The target is a resolvase/invertase-type recombinase catalytic domain-containing protein from Bacillaceae.

Target sequence: MKKQTKAFGYFLVEKEFAESNHEYYQQIFKGFEEICKHKNLKLVKVYEDRFSDESKPQPTKELCKLIRKKNKGDYLINFALGRYMIMSPDGQLEII

Starting nanobody, numbered sequentially like the target: EVQLVESGGGLVQAGGSLRLSCVASGIDSSSNVLAWYRQPPGNERDWVATIFVGATYYADSVKGRFTVSRDNAKNTLYLQMNSLEPEDTATYYCWDGEHEIWGQGTLVTVSS

A model of the two together, with the target as the first chain:
């Protein structure tokens, strides 16, 4: 029960990019897993918002679901700008 | 109860700048997801910008002109608006996605 601290991941991605760059896209998810393994965290889920050129990017739907699932003691990991941004429960931001 | 109060709106000439603030108050008022929206006169509320865990996100219409930031010590979300255009005229709302609450809005009018 009280074994491993949990982490929730988030990734906003352009739809055409995800479909056209399958291998790189998969590496992003592997990165979430590797970070959690190294930090001894349980990765609960990576939530993903997708947008297209015809729709405005709106990182709110899946992000809101993530926030509703997260508890106070959980980590947040955001992949953005080609990097992983890790928020610890005590408010410390780490960029890998 | 968490409350959001926007300020800093007003009348500004095209090409000008304005800085909006959104102060969060109340017990456990901190949030991991904060955003700005705007509602032009007679139109629906449109997303402007979001800040989440070290990253900022912008609507295409404001990218390069607007900057969202936060000061966690002051529980304040900011929107720096540069190179303002008449199309930026709207009521600007602060949104806290964690508490699912909106501010009351602050009016920005950009004259040509």
């Amino acid at each position: 029960m009280k074994k491993q601290t949990k982490a929730f991941g988030y990734f906003l991605v352009e739809k055409e990019f995800a479909e056209s760059n399958h291998e790189y896209y998969q590496q992003i998810f592997k990165g979430f897993e590797e970070i959690c393994k190294h930090k001894n965290l349980k990765l609960v889920k990576v939530y993903e918002d997708r947008f297209s050129d015809e729709s405005k990017p709106q990182p709110t739907k899946e992000l809101c679901k993530l926030i509703r699932k997260k508890n106070k003691g959980d980590y947040l990991i955001n992949f953005a700008l080609g990097r992983y941004m890790i928020m610890s429960p005590d408010g410390q931001l780490e960029i890998i | 109860e968490v409350q959001l109060v926007e300020s800093g709106g007003g009348l500004v000439q095209a090409g000008g700048s304005l800085r909006l603030s959104c102060v969060a108050s109340g017990i456990d008022s901190s949030s991991n997801v904060l955003a700005w929206y705007r509602q032009p006169p007679g139109n629906e509320r449109d997303w402007v910008a979001t800040i989440f865990v070290g990253a900022t996100y912008y609507a295409d219409s404001v990218k390069g002109r607007f900057t969202v930031s936060r000061d966690n010590a002051k529980n304040t979300l900011y929107l720096q608006m540069n190179s303002l255009e008449p199309e930026d005229t709207a009521t600007y709302y602060c949104w806290d996605g964690e508490h699912e609450i909106w501010g009351q809005g602050t009016l920005v009018t950009v004259s040509s």

All structures and binding effects here are computed predictions, with nothing measured in the lab.

The first mutant is Y57F, in the binder's CDR2. Y57 rests against the target's L12 and P59 and hydrogen bonds to its N78. Put simply, Y57F is predicted to make this binder stick less tightly. Phenylalanine keeps both nonpolar contacts but has no hydroxyl, and the missing bond to N78 is the likely cost. The starting design remains the incumbent, the best so far.

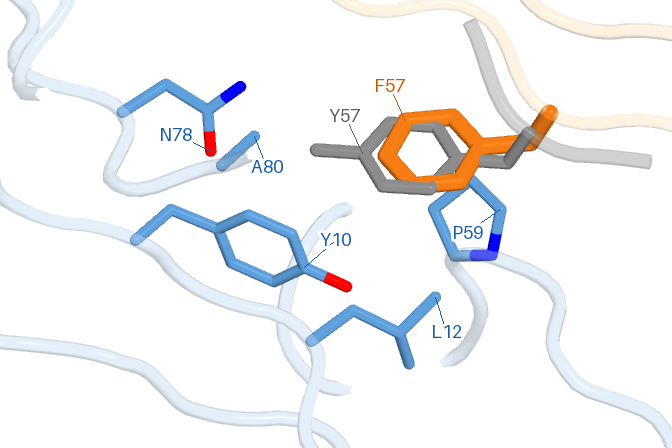
Y57F near target L12, P59 and N78, with the old side chain gray, the new one orange and target residues blue. Only one of the repeated predictions is pictured each time, with dashes for its possible hydrogen bonds; the discussion ignores those that don't recur across predictions.

Next is S30R in CDR1, where the serine has no consistent contact with the target. Against the incumbent, this variant is predicted to bind tighter. Arginine grazes the target's P89, D90 and G91. Its length and positive charge plausibly suit this acidic turn, though no salt bridge appears. S30R is carried forward.

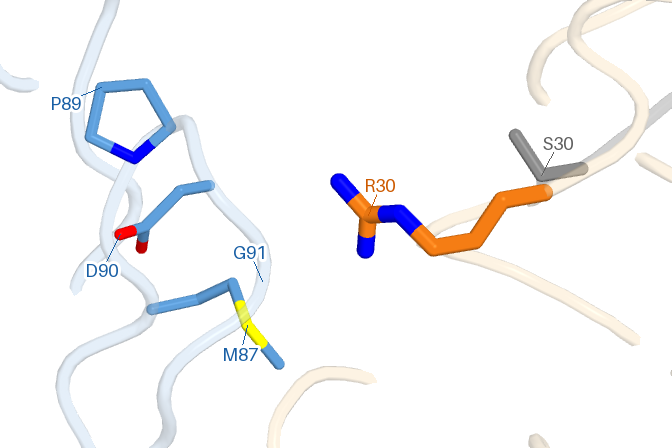
S30R beside target M87, P89, D90 and G91.

Y57W+G97D changes both the tyrosine that meets target L12, P59 and N78 and a CDR3 glycine that brushes target I67. Introduced together, the swaps are predicted to impair binding severely. W57 keeps L12 and P59 and adds the target's P57, but loses the N78 hydrogen bond, while D97 finds no stable partner. A new salt bridge from binder D60 to target K56 does not compensate. Either swap could be responsible, and both are dropped.

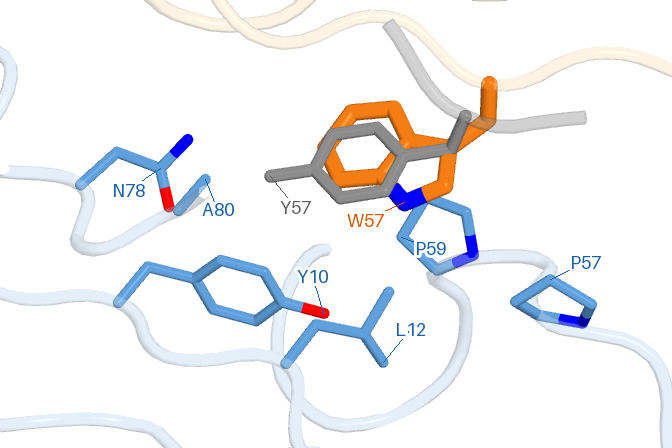
Y57W among target L12, P57, P59 and N78.

V53L alters a CDR2 valine nestled against the target's L76, N78, M85 and M87. The binder with V53L underperforms the incumbent in the prediction. Leucine loses M85, and other contacts go too: binder D28's salt bridge to target K72, binder W47's contact with target Q58, and binder T50's with target P59. Leucine branches farther from the backbone than valine, so it may fit this site differently and shift the whole binder. Valine stays.

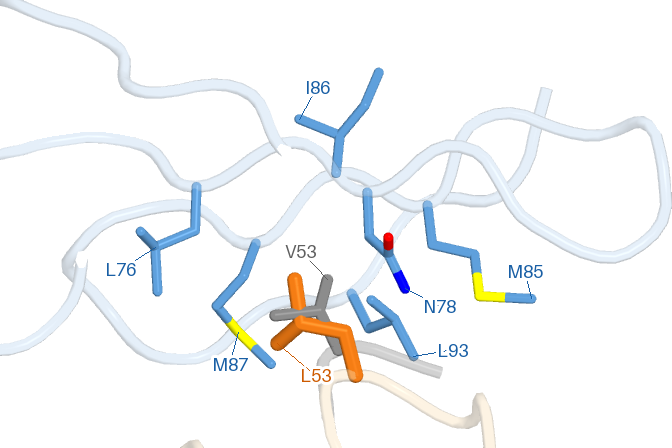
V53L against target L76, N78, M85 and M87.

A55P, also in CDR2, replaces an alanine in light contact with target N78, A80 and M85. With this swap, binding is expected to fall far below the incumbent's. Proline sits more firmly against A80 and M85, and binder V53 gains a backbone hydrogen bond to target N78, so the contacts don't explain the drop. Proline's rigid backbone may strain the loop. The swap is discarded.

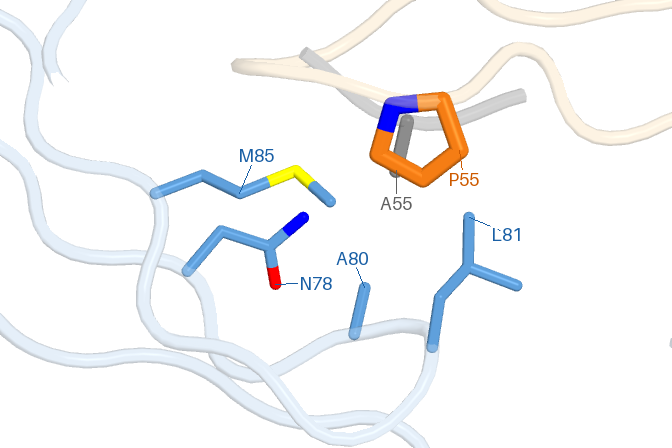
A55P next to target N78, A80 and M85.

Y57L puts an aliphatic side chain where the tyrosine touches target L12 and P59 and bonds to N78. In short, the binder is predicted to hold on much less tightly, and the incumbent stands. The mutant cannot be placed reliably on the target. Leucine lacks both the hydroxyl and the flat ring, and since it fares worse than phenylalanine, the ring probably matters too.

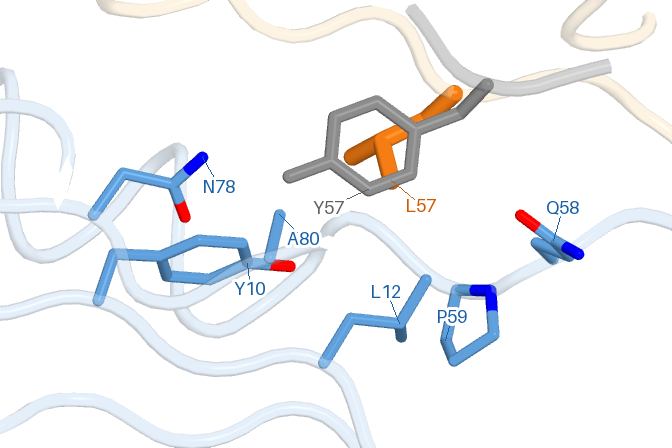
Y57L with target Y10, L12, P59 and N78.

G54P+G97N replaces two binder glycines: G54 in CDR2 skims the target's M85 and L93, and G97 skims its I67. Compared with the incumbent, this variant is predicted to bind far more weakly. Its position on the target is uncertain, so there are no new contacts to read. Proline could distort CDR2, or asparagine could be too polar for its neighbor, but this pair cannot separate the two. Neither is kept.

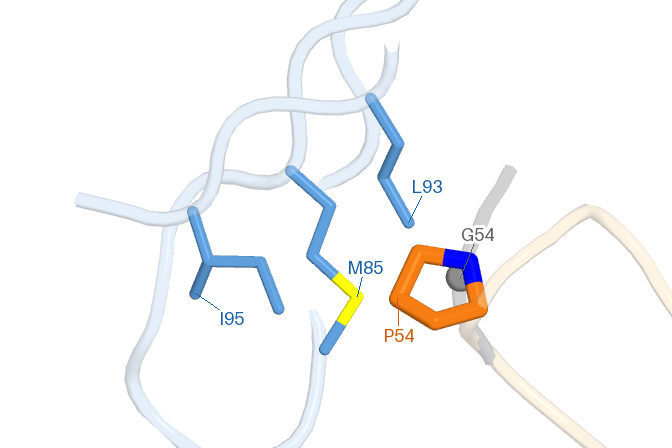
G54P laid onto the earlier design's pose, near target M85, L93 and I95.

V53Y+E100W swaps the valine lying against target L76, N78, M85 and M87, along with a CDR3 glutamate that forms a salt bridge with target R68. In this binder, the combination is predicted to harm binding badly and is set aside. No dependable binding arrangement emerges. Tyrosine may be too bulky for the valine's site, and tryptophan cannot make the charge pair, so both are suspects.

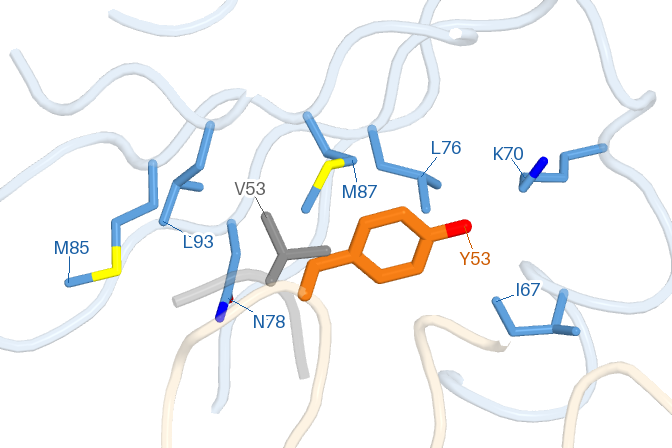
V53Y laid onto the earlier design's pose, among target L76, N78, M85 and M87.

G97L is a single swap of the CDR3 glycine that only just reaches target I67. The binder with G97L is predicted to outbind the incumbent. Leucine settles against L63 and C64 on the target's helix, probably covering nonpolar surface that glycine leaves open. That would also fit the poor showing of the mutants with polar D97 or N97, although each carries a second swap. The incumbent is now S30R+G97L.

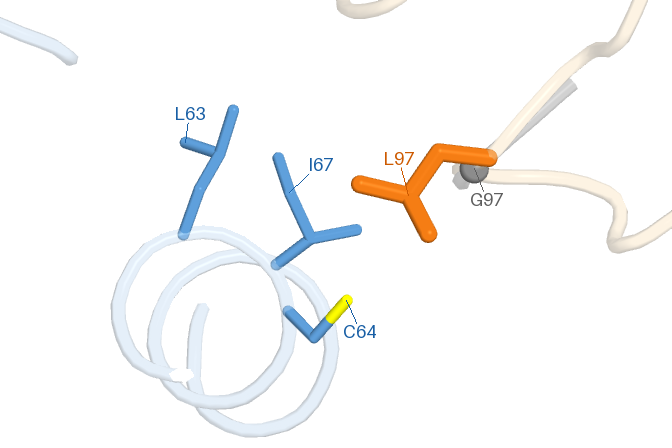
G97L facing target L63, C64 and I67.

G54L makes the same substitution in CDR2, at the glycine lightly touching target M85 and L93. Here, binding is expected to decrease sharply relative to the incumbent. Leucine contacts the target's L93 and I95, and binder L97 picks up target I67, so the contacts alone give no reason for the loss. The loop may need a backbone shape that favors glycine, which would be consistent with the G54P-containing mutant too. Glycine stays.

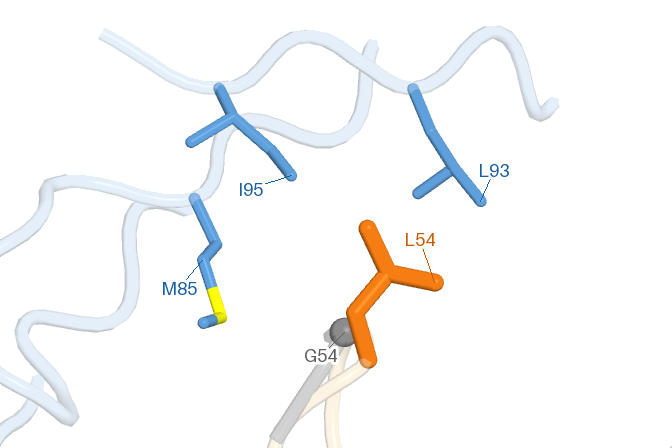
G54L beside target M85, L93 and I95.

V53I+E98D pairs two conservative swaps. Binder V53 touches target L76, N78, M85 and M87, and E98 in CDR3 lies against target I67. Put simply, the pair is predicted to tighten binding. I53 trades M85 for the target's I77, D98 stays on I67, and binder L97 now reaches I67 as well. Unlike leucine, isoleucine retains valine's branch next to the backbone, which may let it add bulk comfortably. Neither swap is tested alone, so the credit can't be assigned, and both join the incumbent.

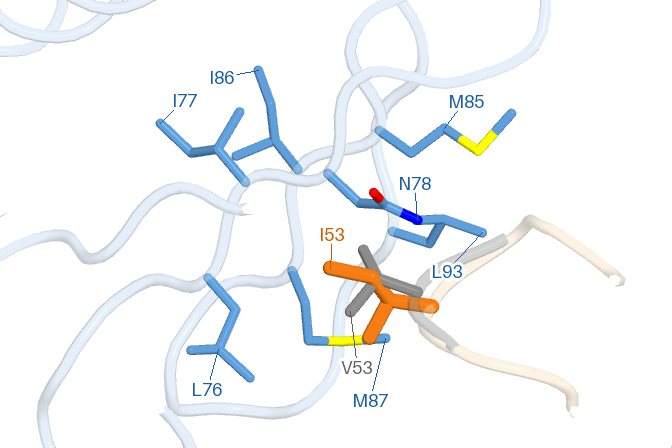
V53I against target L76, I77, N78 and M87.

Y57R brings a positive charge to the tyrosine's place beside target L12, P59 and N78. Set against the incumbent, the variant is predicted to bind much more weakly, and it is rejected. It has no trustworthy placement on the target. Arginine can donate hydrogen bonds, but a flexible, charged chain is probably a poor substitute for a ring that covers nonpolar residues while holding its hydroxyl in position.

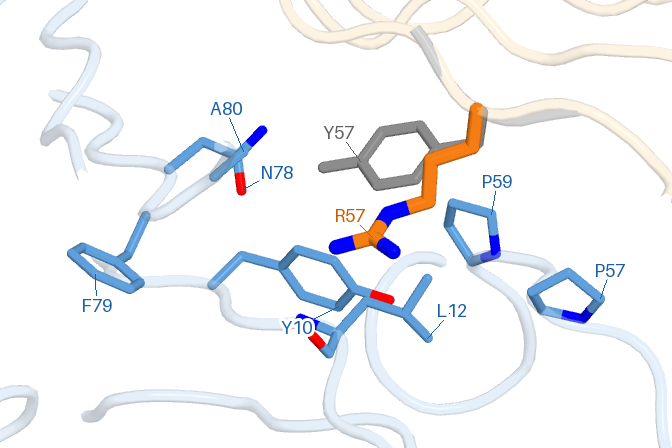
Y57R laid onto the earlier design's pose, near target L12, P59 and N78.

F52L+Y57W changes two CDR2 aromatics. F52 contacts the target's Y10, L63 and N78 and makes a backbone hydrogen bond to N78, while Y57 touches L12 and P59 and bonds to that same asparagine. Together, the swaps are predicted to weaken binding greatly. The modelled complex is too uncertain to interpret. Leucine may underfill the phenylalanine's site, but W57 also appears in an earlier losing pair, so F52L can't be singled out. Both original residues remain.

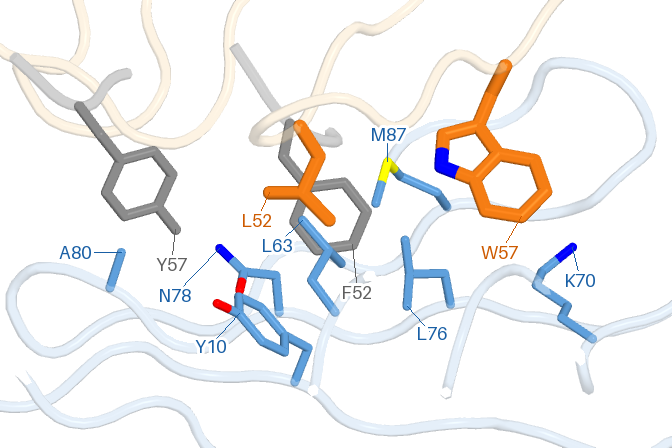
F52L+Y57W with target Y10, L63, L76 and N78.

V33T concerns a CDR1 valine that sits against L63 and I67 on the target's helix. The binder with V33T is predicted to fall well short of the incumbent. Threonine only grazes those residues, and two hydrogen bonds disappear: binder Y37 to target Q58, and binder F52's backbone bond to target N78. Threonine is close to valine in shape, so the likely problem is a hydroxyl in a greasy spot. Valine is retained.

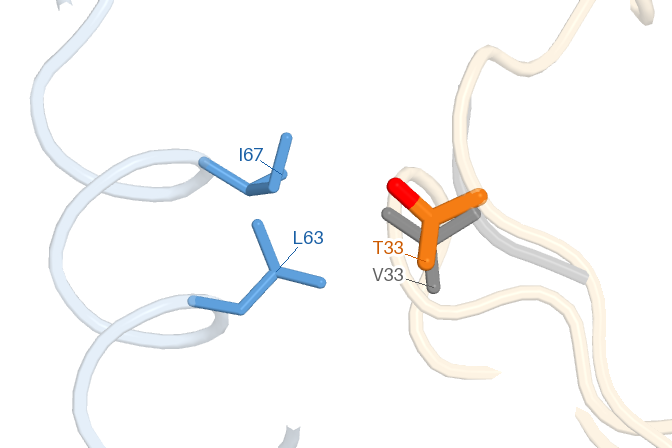
V33T facing target L63 and I67.

E100D shortens the CDR3 side chain that pairs with target R68. With this variant, binding is expected to decrease relative to the incumbent. The salt bridge survives and binder L97 gains a backbone hydrogen bond to R68, but binder W47 loses contact with target K56. Perhaps the shorter acid draws the binder toward R68 at a cost elsewhere. E100 stays.

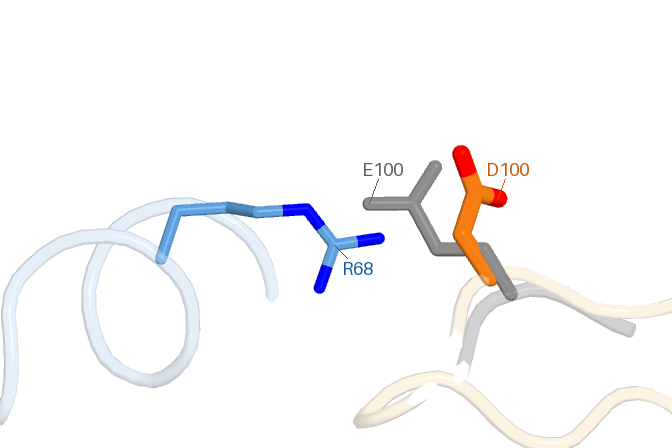
E100D and target R68.

V33I+I53V moves a methyl group from one binder position to another. V33 touches target L63 and I67, and I53 touches target L76, I77, N78 and M87. Simply put, this mutant is predicted to stick far less tightly. I33 keeps the same partners, V53 trades I77 back for M85, binder D28 regains its salt bridge to target K72, and binder F52 picks up target L76. These contacts don't account for the loss. Crowding at 33, the reversal at 53 or both could contribute, and neither swap is kept.

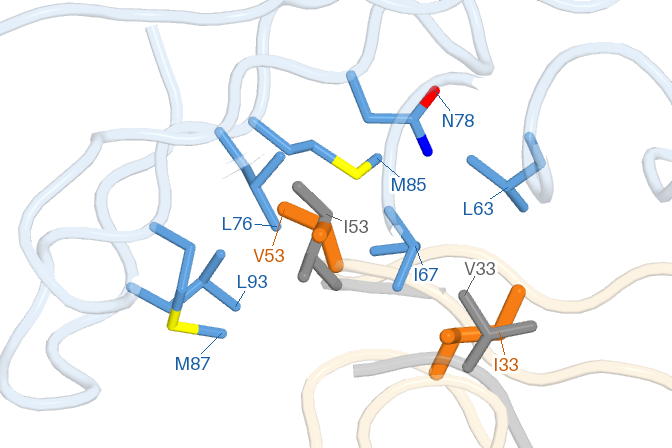
V33I+I53V among target L63, I67, L76, N78 and M87.

The best design overall is S30R+V53I+G97L+E98D, predicted to bind far better than the starting nanobody, with a confidently modelled interface.

Final sequence: EVQLVESGGGLVQAGGSLRLSCVASGIDSRSNVLAWYRQPPGNERDWVATIFIGATYYADSVKGRFTVSRDNAKNTLYLQMNSLEPEDTATYYCWDLDHEIWGQGTLVTVSS

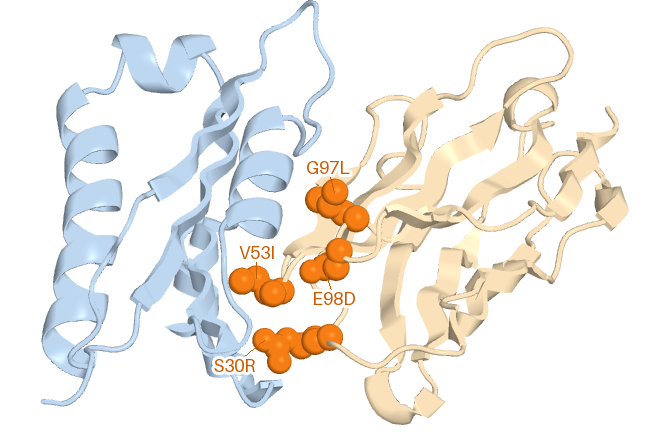
The whole final complex, with the target pale blue, the binder pale orange and side chains that differ from the start as orange spheres.

For this target, the predictions favor a binder that covers two nonpolar areas and satisfies N78. On the helix bearing target L63, C64 and I67, they favor valine at binder position 33 and leucine at 97, with D98 alongside. On the strands bearing target L76, I77 and M87, they favor a compact, beta-branched side chain at 53, with isoleucine in the best design. Target N78 takes hydrogen bonds from the backbone of binder F52, which also contacts target Y10 and L63, and from binder Y57, whose ring and hydroxyl both seem to count.

Around that core, the predictions favor glutamate at binder position 100 for target R68, and arginine at 30, which in the final design lies against target M87 and hydrogen bonds to the backbone of target P89. The binder's framework residues Y37, W47 and T50 hold the target's K56 to P59 loop, though none is varied here.

The predictions argue against replacing binder Y57, putting a polar group at 33, using leucine at 53 or 54, placing proline at 55 or shortening E100. Polar residues at 97, proline at 54 and tyrosine at 53 are also suspect, but appear only in double mutants. Extra contacts alone are a poor guide, since several mutants gain them and are still predicted to bind more weakly.